Single edits to a nanobody directed at a DUF1214 domain-containing protein

The target is a DUF1214 domain-containing protein from the Terrabacteria group.

Target sequence: MGALLGIYGNSDAEAFYASQQTGPDGQVLDGRRQWVLRFPAGQLPPVSEFWSITMYNLPQRLLVANPINRYSIGDRTQGLKLGADGSLEIYLQHDNPGPAKASNWLPAPAGPFFFVGRLYGPGPSALSGQWQLPALQEHP

Starting nanobody, numbered sequentially rather than by an antibody scheme: QVQLQESGGGLVQAGGSLRLSCAASGNTRHILDVGWYRQAPGKEREFVAGIILSIISYADSVKGRFTISRDNAKNTVYLQMNSLKPEDTAVYYCAAQDDLTKETYWGQGTQVTVSS

The predicted pose of the binder on its target:
């Protein structure tokens, strides 16, 4: 499986890129609502080096100033917590999700956003499409 | 190293159209973010339109009139500018950022002049 050609973030053996701008029903991702990026157990991004999720505002496409100075979150983030079932949930929202979830919070703007997933040293399942970045889900 | 070459600027009457091109050469494999910016005399450079991966965005002042697009086979990004106004007069620059090195590359700019 070769990387896509061209100048725009072609995935290859060095890096794999994915992004989301809309929710599962096509709605605009807005940080005033609460979103969860959930990796089921055994479905963390397959990497030999590391992976990250980076938050950007819209329309400016800038990093988002926030109270905890967290601009990305990934397998190198200190203090990430797994669920009891081995899953990983990352909370994408403007407001602090509370003390039980704050370790896994990626602050969003109080407005439209997108994020970019980056896999460094991506495994074959990411390059083939067998593994895919999960869709964001809204939660109450 | 990435090099960016803008083209397509010129003089046009209000209401007219121009299409700008930004051709990239060099090691473009991990360029994720390509954008158009403009700077009118005496003003700060401002964002016009951009692409990160599949995400396209526009400044409010150009939304509905300008369209950004790309041709990956040619390593080229375009800015189609319709319904041009005198306030669109500026030097237009393209910029690209390499995600691995975090370096930002700028073109030399192309002049767009919209006459009334």
């Amino acid at each position: 499986m070769g990387a896509l050609l061209g100048i725009y973030g072609n995935s290859d053996a060095e890096a794999f890129y994915a992004s989301q701008q809309t929710g599962p029903d096509g709605q605009v991702l807005d940080g005033r609502r609460q979103w969860v990026l959930r990796f089921p157990a055994g479905q963390l991004p397959p990497v030999s080096e590391f992976w990250s999720i980076t938050m950007y505002n819209l329309p400016q496409r800038l990093l988002v100033a926030n109270p905890i100075n967290r601009y990305s979150i990934g397998d190198r983030t200190q203090g990430l917590k797994l669920g009891a079932d081995g899953s990983l949930e990352i909370y994408l929202q403007h407001d602090n999700p509370g003390p039980a979830k704050a370790s896994n919070w990626l602050p969003a703007p109080a407005g439209p956003f997108f994020f970019v997933g980056r896999l460094y040293g991506p495994g074959p399942s990411a390059l083939s499409g067998q593994w895919q970045l999960p869709a964001l889900q809204e939660h109450p | 190293q990435v090099q960016l070459q803008e083209s397509g600027g010129g003089l046009v009457q209000a209401g007219g159209s121009l299409r700008l091109s930004c051709a990239a050469s060099g090691n473009t494999r991990h360029i994720l973010d390509v954008g158009w910016y403009r700077q009118a005399p005496g003003k700060e450079r401002e964002f016009v339109a951009g692409i990160i991966l599949s995400i396209i965005s526009y400044a409010d002042s150009v939304k509905g009139r300008f369209t950004i697009s790309r041709d990956n086979a040619k390593n080229t990004v375009y800015l189609q500018m319709n319904s041009l106004k005198p306030e669109d007069t500026a030097v237009y620059y393209c910029a690209a950022q390499d995600d691995l090195t975090k370096e930002t590359y700028w073109g030399q700019g192309t002049q767009v002049t919209v006459s009334s």

All structures and changes in binding described here are computed predictions, with no measurement to confirm them.

1. The first candidate makes the edit D99->Q in CDR3 of the starting design, which serves as the template. D99 forms a salt bridge with the target's R118, hydrogen-bonds to its Y120 and rests against its Y17. The edit is predicted to be tolerated, with no real gain, and the template stays. Q99 keeps the Y17 contact and hydrogen-bonds to R118, but loses Y120. A neutral amide can apparently stand in for the carboxylate here.

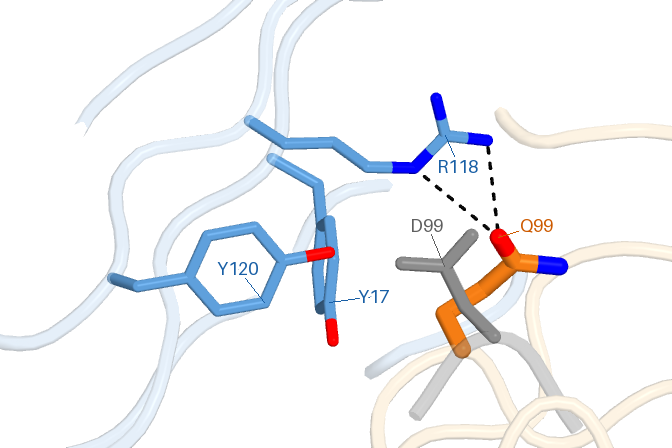
D99->Q beside the target's Y17, R118 and Y120, with the old side chain gray, the new one orange and target residues blue. Dashes in these pictures mark polar contacts in a single prediction; the text goes by what most predictions agree on, which may be fewer bonds.

2. Next along CDR3, L100->R replaces a leucine that lies against the target's Y120. The candidate is predicted to bind far more tightly and becomes the template. R100 trades the tyrosine contact for a salt bridge with the target's E14. Meanwhile, the binder's A24 and T28 settle against target Y8, and its I31 gains a backbone-to-backbone hydrogen bond with target I7. The gain plausibly comes from placing a long, positive side chain near an acidic loop, perhaps helped by the reseating of CDR1.

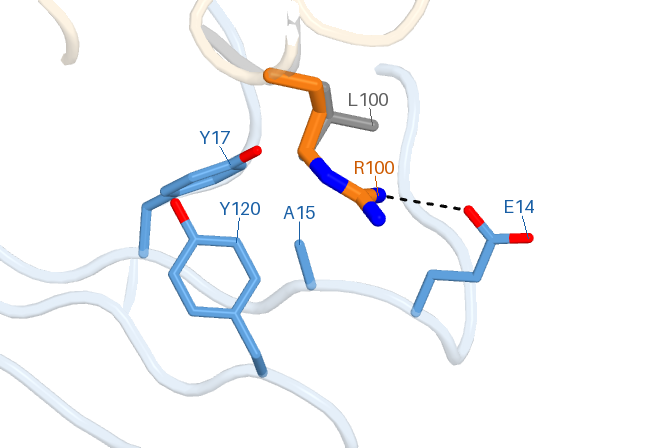
L100->R with the target's E14, A15, Y17 and Y120.

3. In CDR2, L53->F puts an aromatic ring in place of a leucine nestled among the target's L4, Y17 and V116. This candidate ranks far worse and is set aside. The prediction finds no reliable arrangement of the complex, so the new contacts are unknown. One possibility is that a space suited to leucine cannot take a larger, rigid ring.

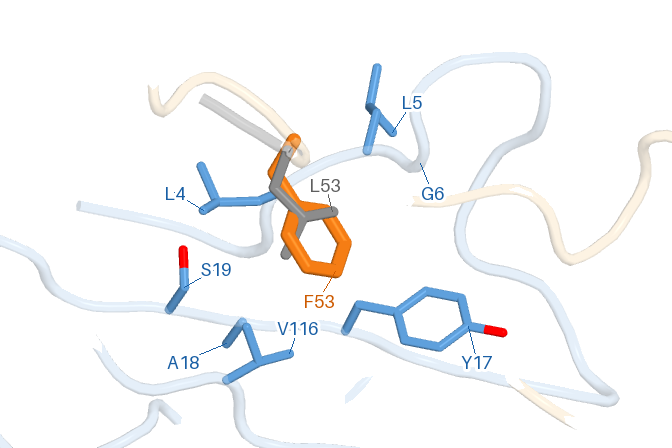
L53->F amid target residues including L4, Y17, S19 and V116.

4. The edit R29->H changes a CDR1 arginine that lies along the target's D12 and forms a salt bridge with it. It is predicted to impair binding and is not kept. H29 only grazes the target's N10 and D12, and the binder's H30 also loses its hydrogen bond to D12. A new hydrogen bond from binder S54 to target S19 does not make up the difference. Histidine, shorter and mostly uncharged, is probably a poorer partner for this acidic loop.

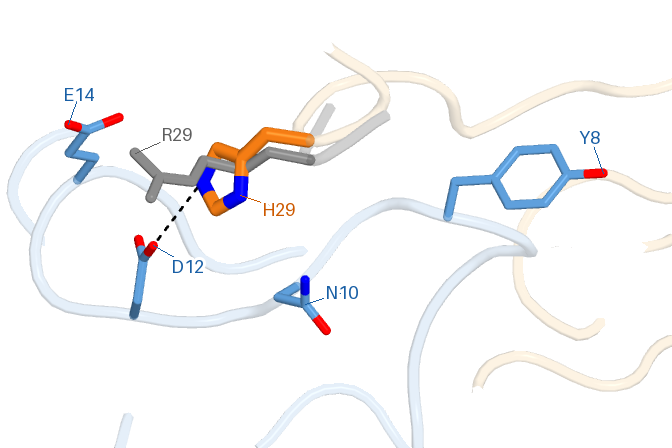
R29->H near the target's Y8, N10, D12 and E14.

5. With T28->W, the largest side chain replaces a small CDR1 residue that sits against the target's Y8. The candidate comes out far behind in the prediction, leaving the template unchanged. W28 hardly reaches Y8, the binder's A24 loses that tyrosine too, and its I31 loses both side-by-side contact and backbone hydrogen bonding with target I7. The bulky indole seems to push this part of the binder away from the target.

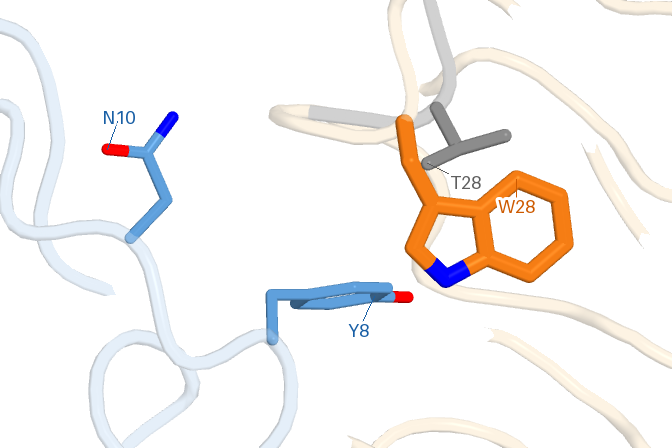
T28->W with the target's Y8 and N10.

6. D33 in CDR1 forms a salt bridge with the target's R61, and D33->N removes its charge while preserving its shape. The edit is predicted to be severely damaging and is discarded. No dependable binding mode emerges. Because the two side chains are nearly the same size, the missing negative charge is the likely cause.

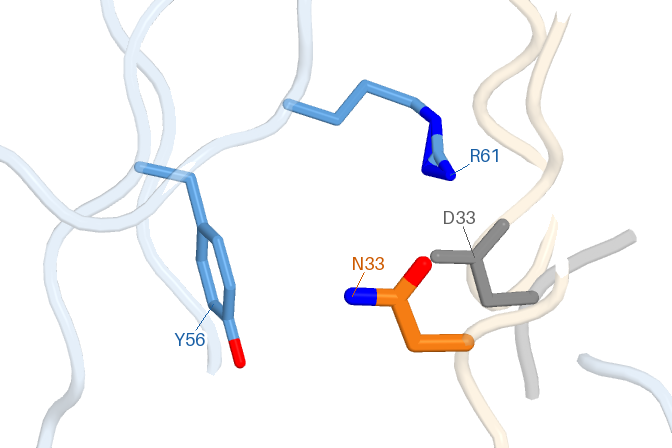
D33->N with the target's Y56 and R61.

7. The edit G35->L adds a side chain at the end of CDR1, where glycine has only marginal contact with the target's R61. Binding is predicted to be far weaker, so the glycine stays. The model again cannot place the binder with confidence. Leucine may crowd the space that R61 occupies or disturb the nanobody's own fold, but there are no contacts to decide between these.

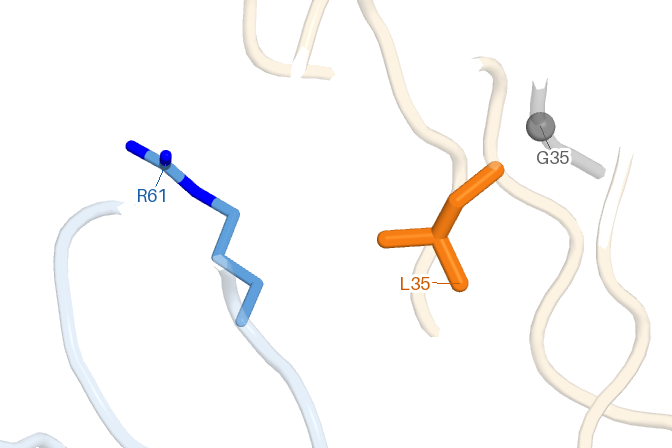
G35->L next to the target's R61.

8. In CDR2, I52->F enlarges a residue that contacts the target's R61 and F114. The edit is predicted to be highly advantageous, and this candidate, which also carries R100, becomes the template. F52 keeps those contacts and extends to the target's Y56 and V116. Elsewhere, the binder's R29 adds a salt bridge with target E14, and its S54 and I55 engage target S19, while the Y8 contacts and the bond from binder H30 to target D12 are lost. The ring probably fills an aromatic, hydrophobic hollow that isoleucine only partly occupies.

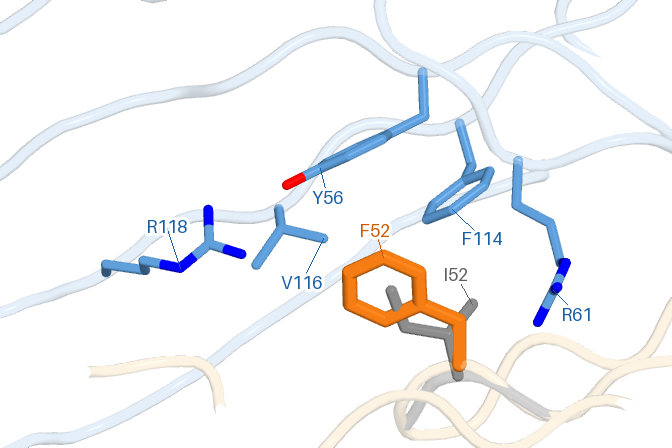
I52->F among the target's Y56, R61, F114, V116 and R118.

9. The edit H30->E introduces an acid into CDR1, where the template's histidine only brushes the target's E14 and Y17. The candidate ranks neither better nor worse, and H30 is retained. E30 hydrogen-bonds to Y17 but sits close to the similarly charged E14, and the binder's R29 loses its salt bridges with target D12 and E14. The new bond may offset these costs, although the contacts do not fully explain why the loss matters so little when replacing R29 is predicted to be damaging.

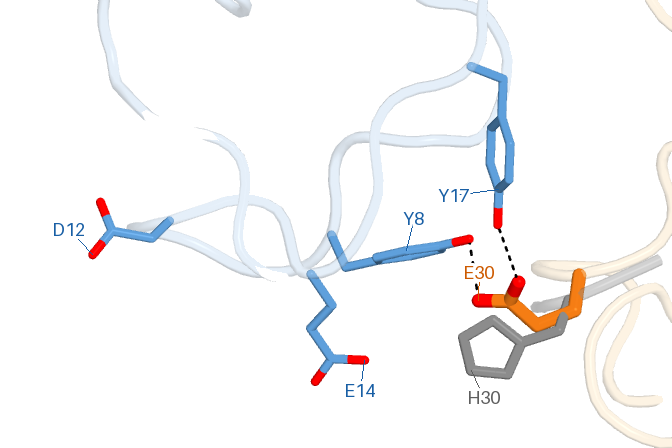
H30->E with the target's Y8, D12, E14 and Y17.

10. S57 in CDR2 lies against the target's P59 and hydrogen-bonds to its backbone; S57->V exchanges the hydroxyl-bearing side chain for a branched, nonpolar one. The edit is predicted to impair binding greatly and is not carried forward. The resulting complex is too uncertain for its contacts to be read. Valine cannot make the side-chain hydrogen bond, and its extra bulk may fit poorly so close to the target's backbone.

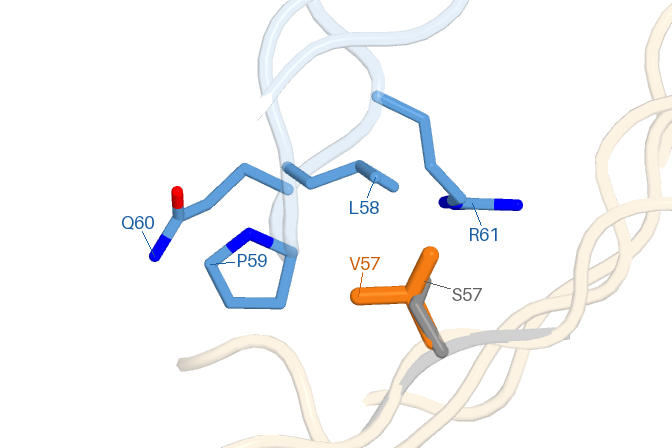
S57->V, with the variant laid onto the earlier design's pose, beside the target's L58, P59, Q60 and R61.

11. Returning to position 33, D33->I puts a hydrophobic residue in place of the aspartate paired with the target's R61. This candidate ranks far worse than the template, which stays. I33 makes only a faint contact with target I7. In the binder's framework, Y37 loses its hydrogen bond to R61 and F47 parts from target P59 and Q60. Removing the charge partner of R61 appears to loosen the binder's hold on that whole loop.

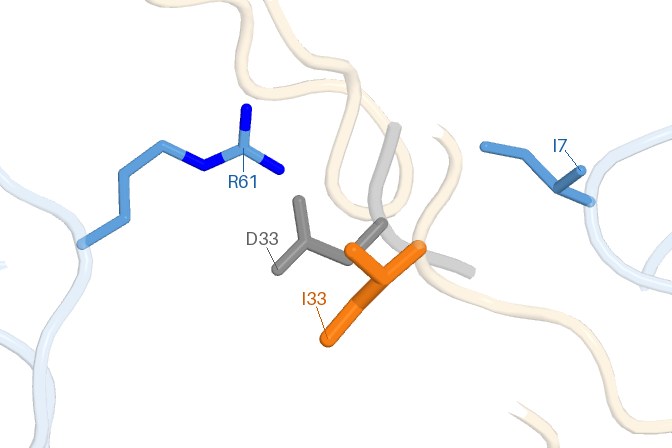
D33->I with the target's I7 and R61.

12. The edit D33->T tries a small polar residue at the same site, again in place of the salt bridge to the target's R61. The prediction puts it far behind, and it is dropped. The binder shifts position, leaving T33 only glancing contacts with the target's I7, Q60, R61 and L62. Binder Y37 loses R61 and binder L32 loses target Y17, despite renewed contact with target Y8. Since amide, aliphatic and hydroxyl side chains all fare badly, negative charge is most likely what this position requires.

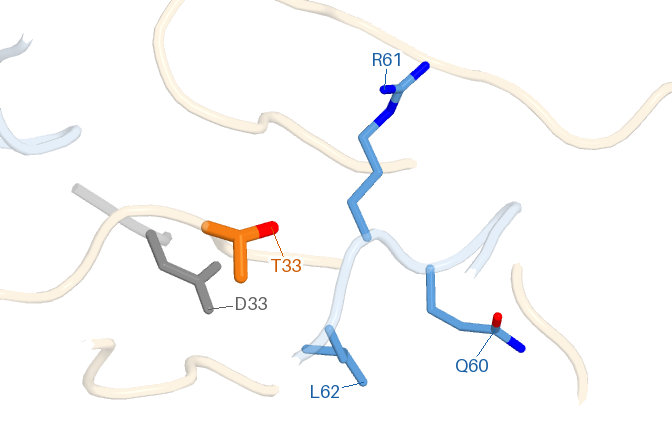
D33->T near the target's Q60, R61 and L62.

13. At the start of CDR2, I51->Y replaces a residue that scarcely contacts the target's R61. The candidate is predicted to bind much more weakly and is not adopted. The binder moves, with Y51 resting on target I7. Its D33 now hydrogen-bonds to target Y56 instead of pairing with R61, and its R29 and L32 lose target E14 and Y17, respectively. The larger side chain seems to favor a different seating that sacrifices the R61 salt bridge.

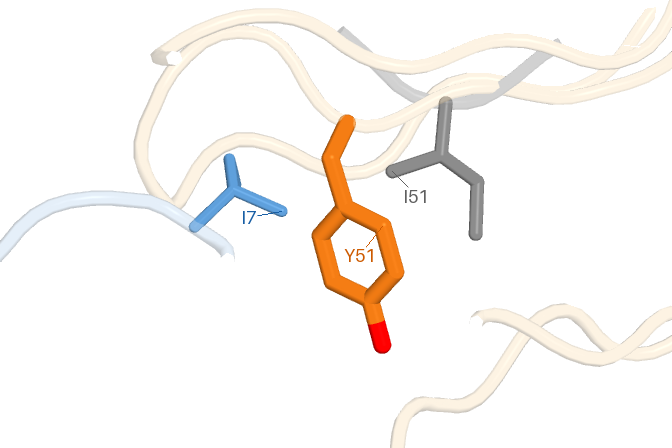
I51->Y with the target's I7.

14. The edit I55->V trims a methyl group from a CDR2 residue touching the target's S19, Q21 and F114. It is predicted to be tolerated but brings no advantage, so the template keeps isoleucine. V55 still meets Q21 and F114 and loses only S19, which suggests that the extra reach contributes little.

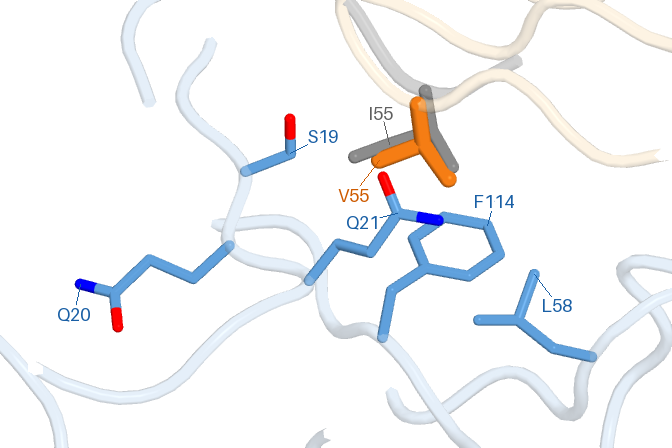
I55->V among the target's S19, Q20, Q21, L58 and F114.

15. Its CDR2 neighbor S54 hydrogen-bonds to the target's S19, and S54->D makes this position acidic. The candidate comes out level with the template, which is left as it is. D54 preserves the bond to S19, and the binder's R100 gains a contact with target Y120. Either side chain can partner a serine hydroxyl, which probably explains why the added charge makes little difference.

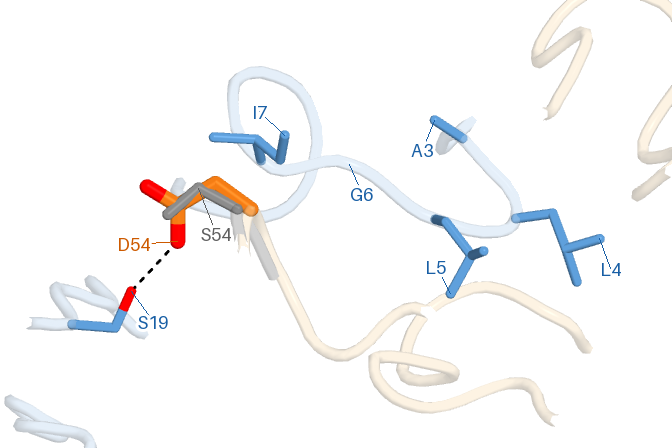
S54->D with the target's S19 and its segment from A3 to I7.

The best design overall is candidate 8, which carries L100->R and I52->F and is predicted to bind far more tightly than the starting nanobody, with a confidently modelled interface.

Final sequence: QVQLQESGGGLVQAGGSLRLSCAASGNTRHILDVGWYRQAPGKEREFVAGIFLSIISYADSVKGRFTISRDNAKNTVYLQMNSLKPEDTAVYYCAAQDDRTKETYWGQGTQVTVSS

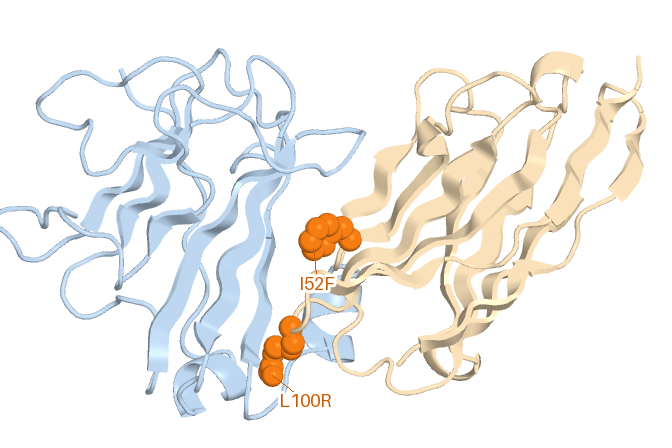
The whole final complex, with the target pale blue, the binder pale orange and the side chains that differ from the start shown as orange spheres.

The predictions favor a binder that closely surrounds the target's R61 and the hydrophobic surface beside it. This calls for a negative charge at binder position 33, supported by Y37 and F47, and an aromatic ring at 52 that reaches the target's Y56, F114 and V116. Leucine suits position 53, against target Y17 and V116, and serine suits 57, against the backbone of target P59. Near the target's acidic D12 and E14, arginine is favored at binder positions 29 and 100, although the bridge from R100 to E14 is not evident in the final model.

There is more latitude at binder positions 30, 54, 55 and 99, where glutamate, aspartate, valine and glutamine, respectively, are each predicted to be tolerated. The changes to avoid are neutralizing D33, replacing S57 with valine or R29 with histidine, and adding bulk at 28, 35, 51 or 53. A larger hydrophobic side chain is favored only at 52, where the target appears to have room for it.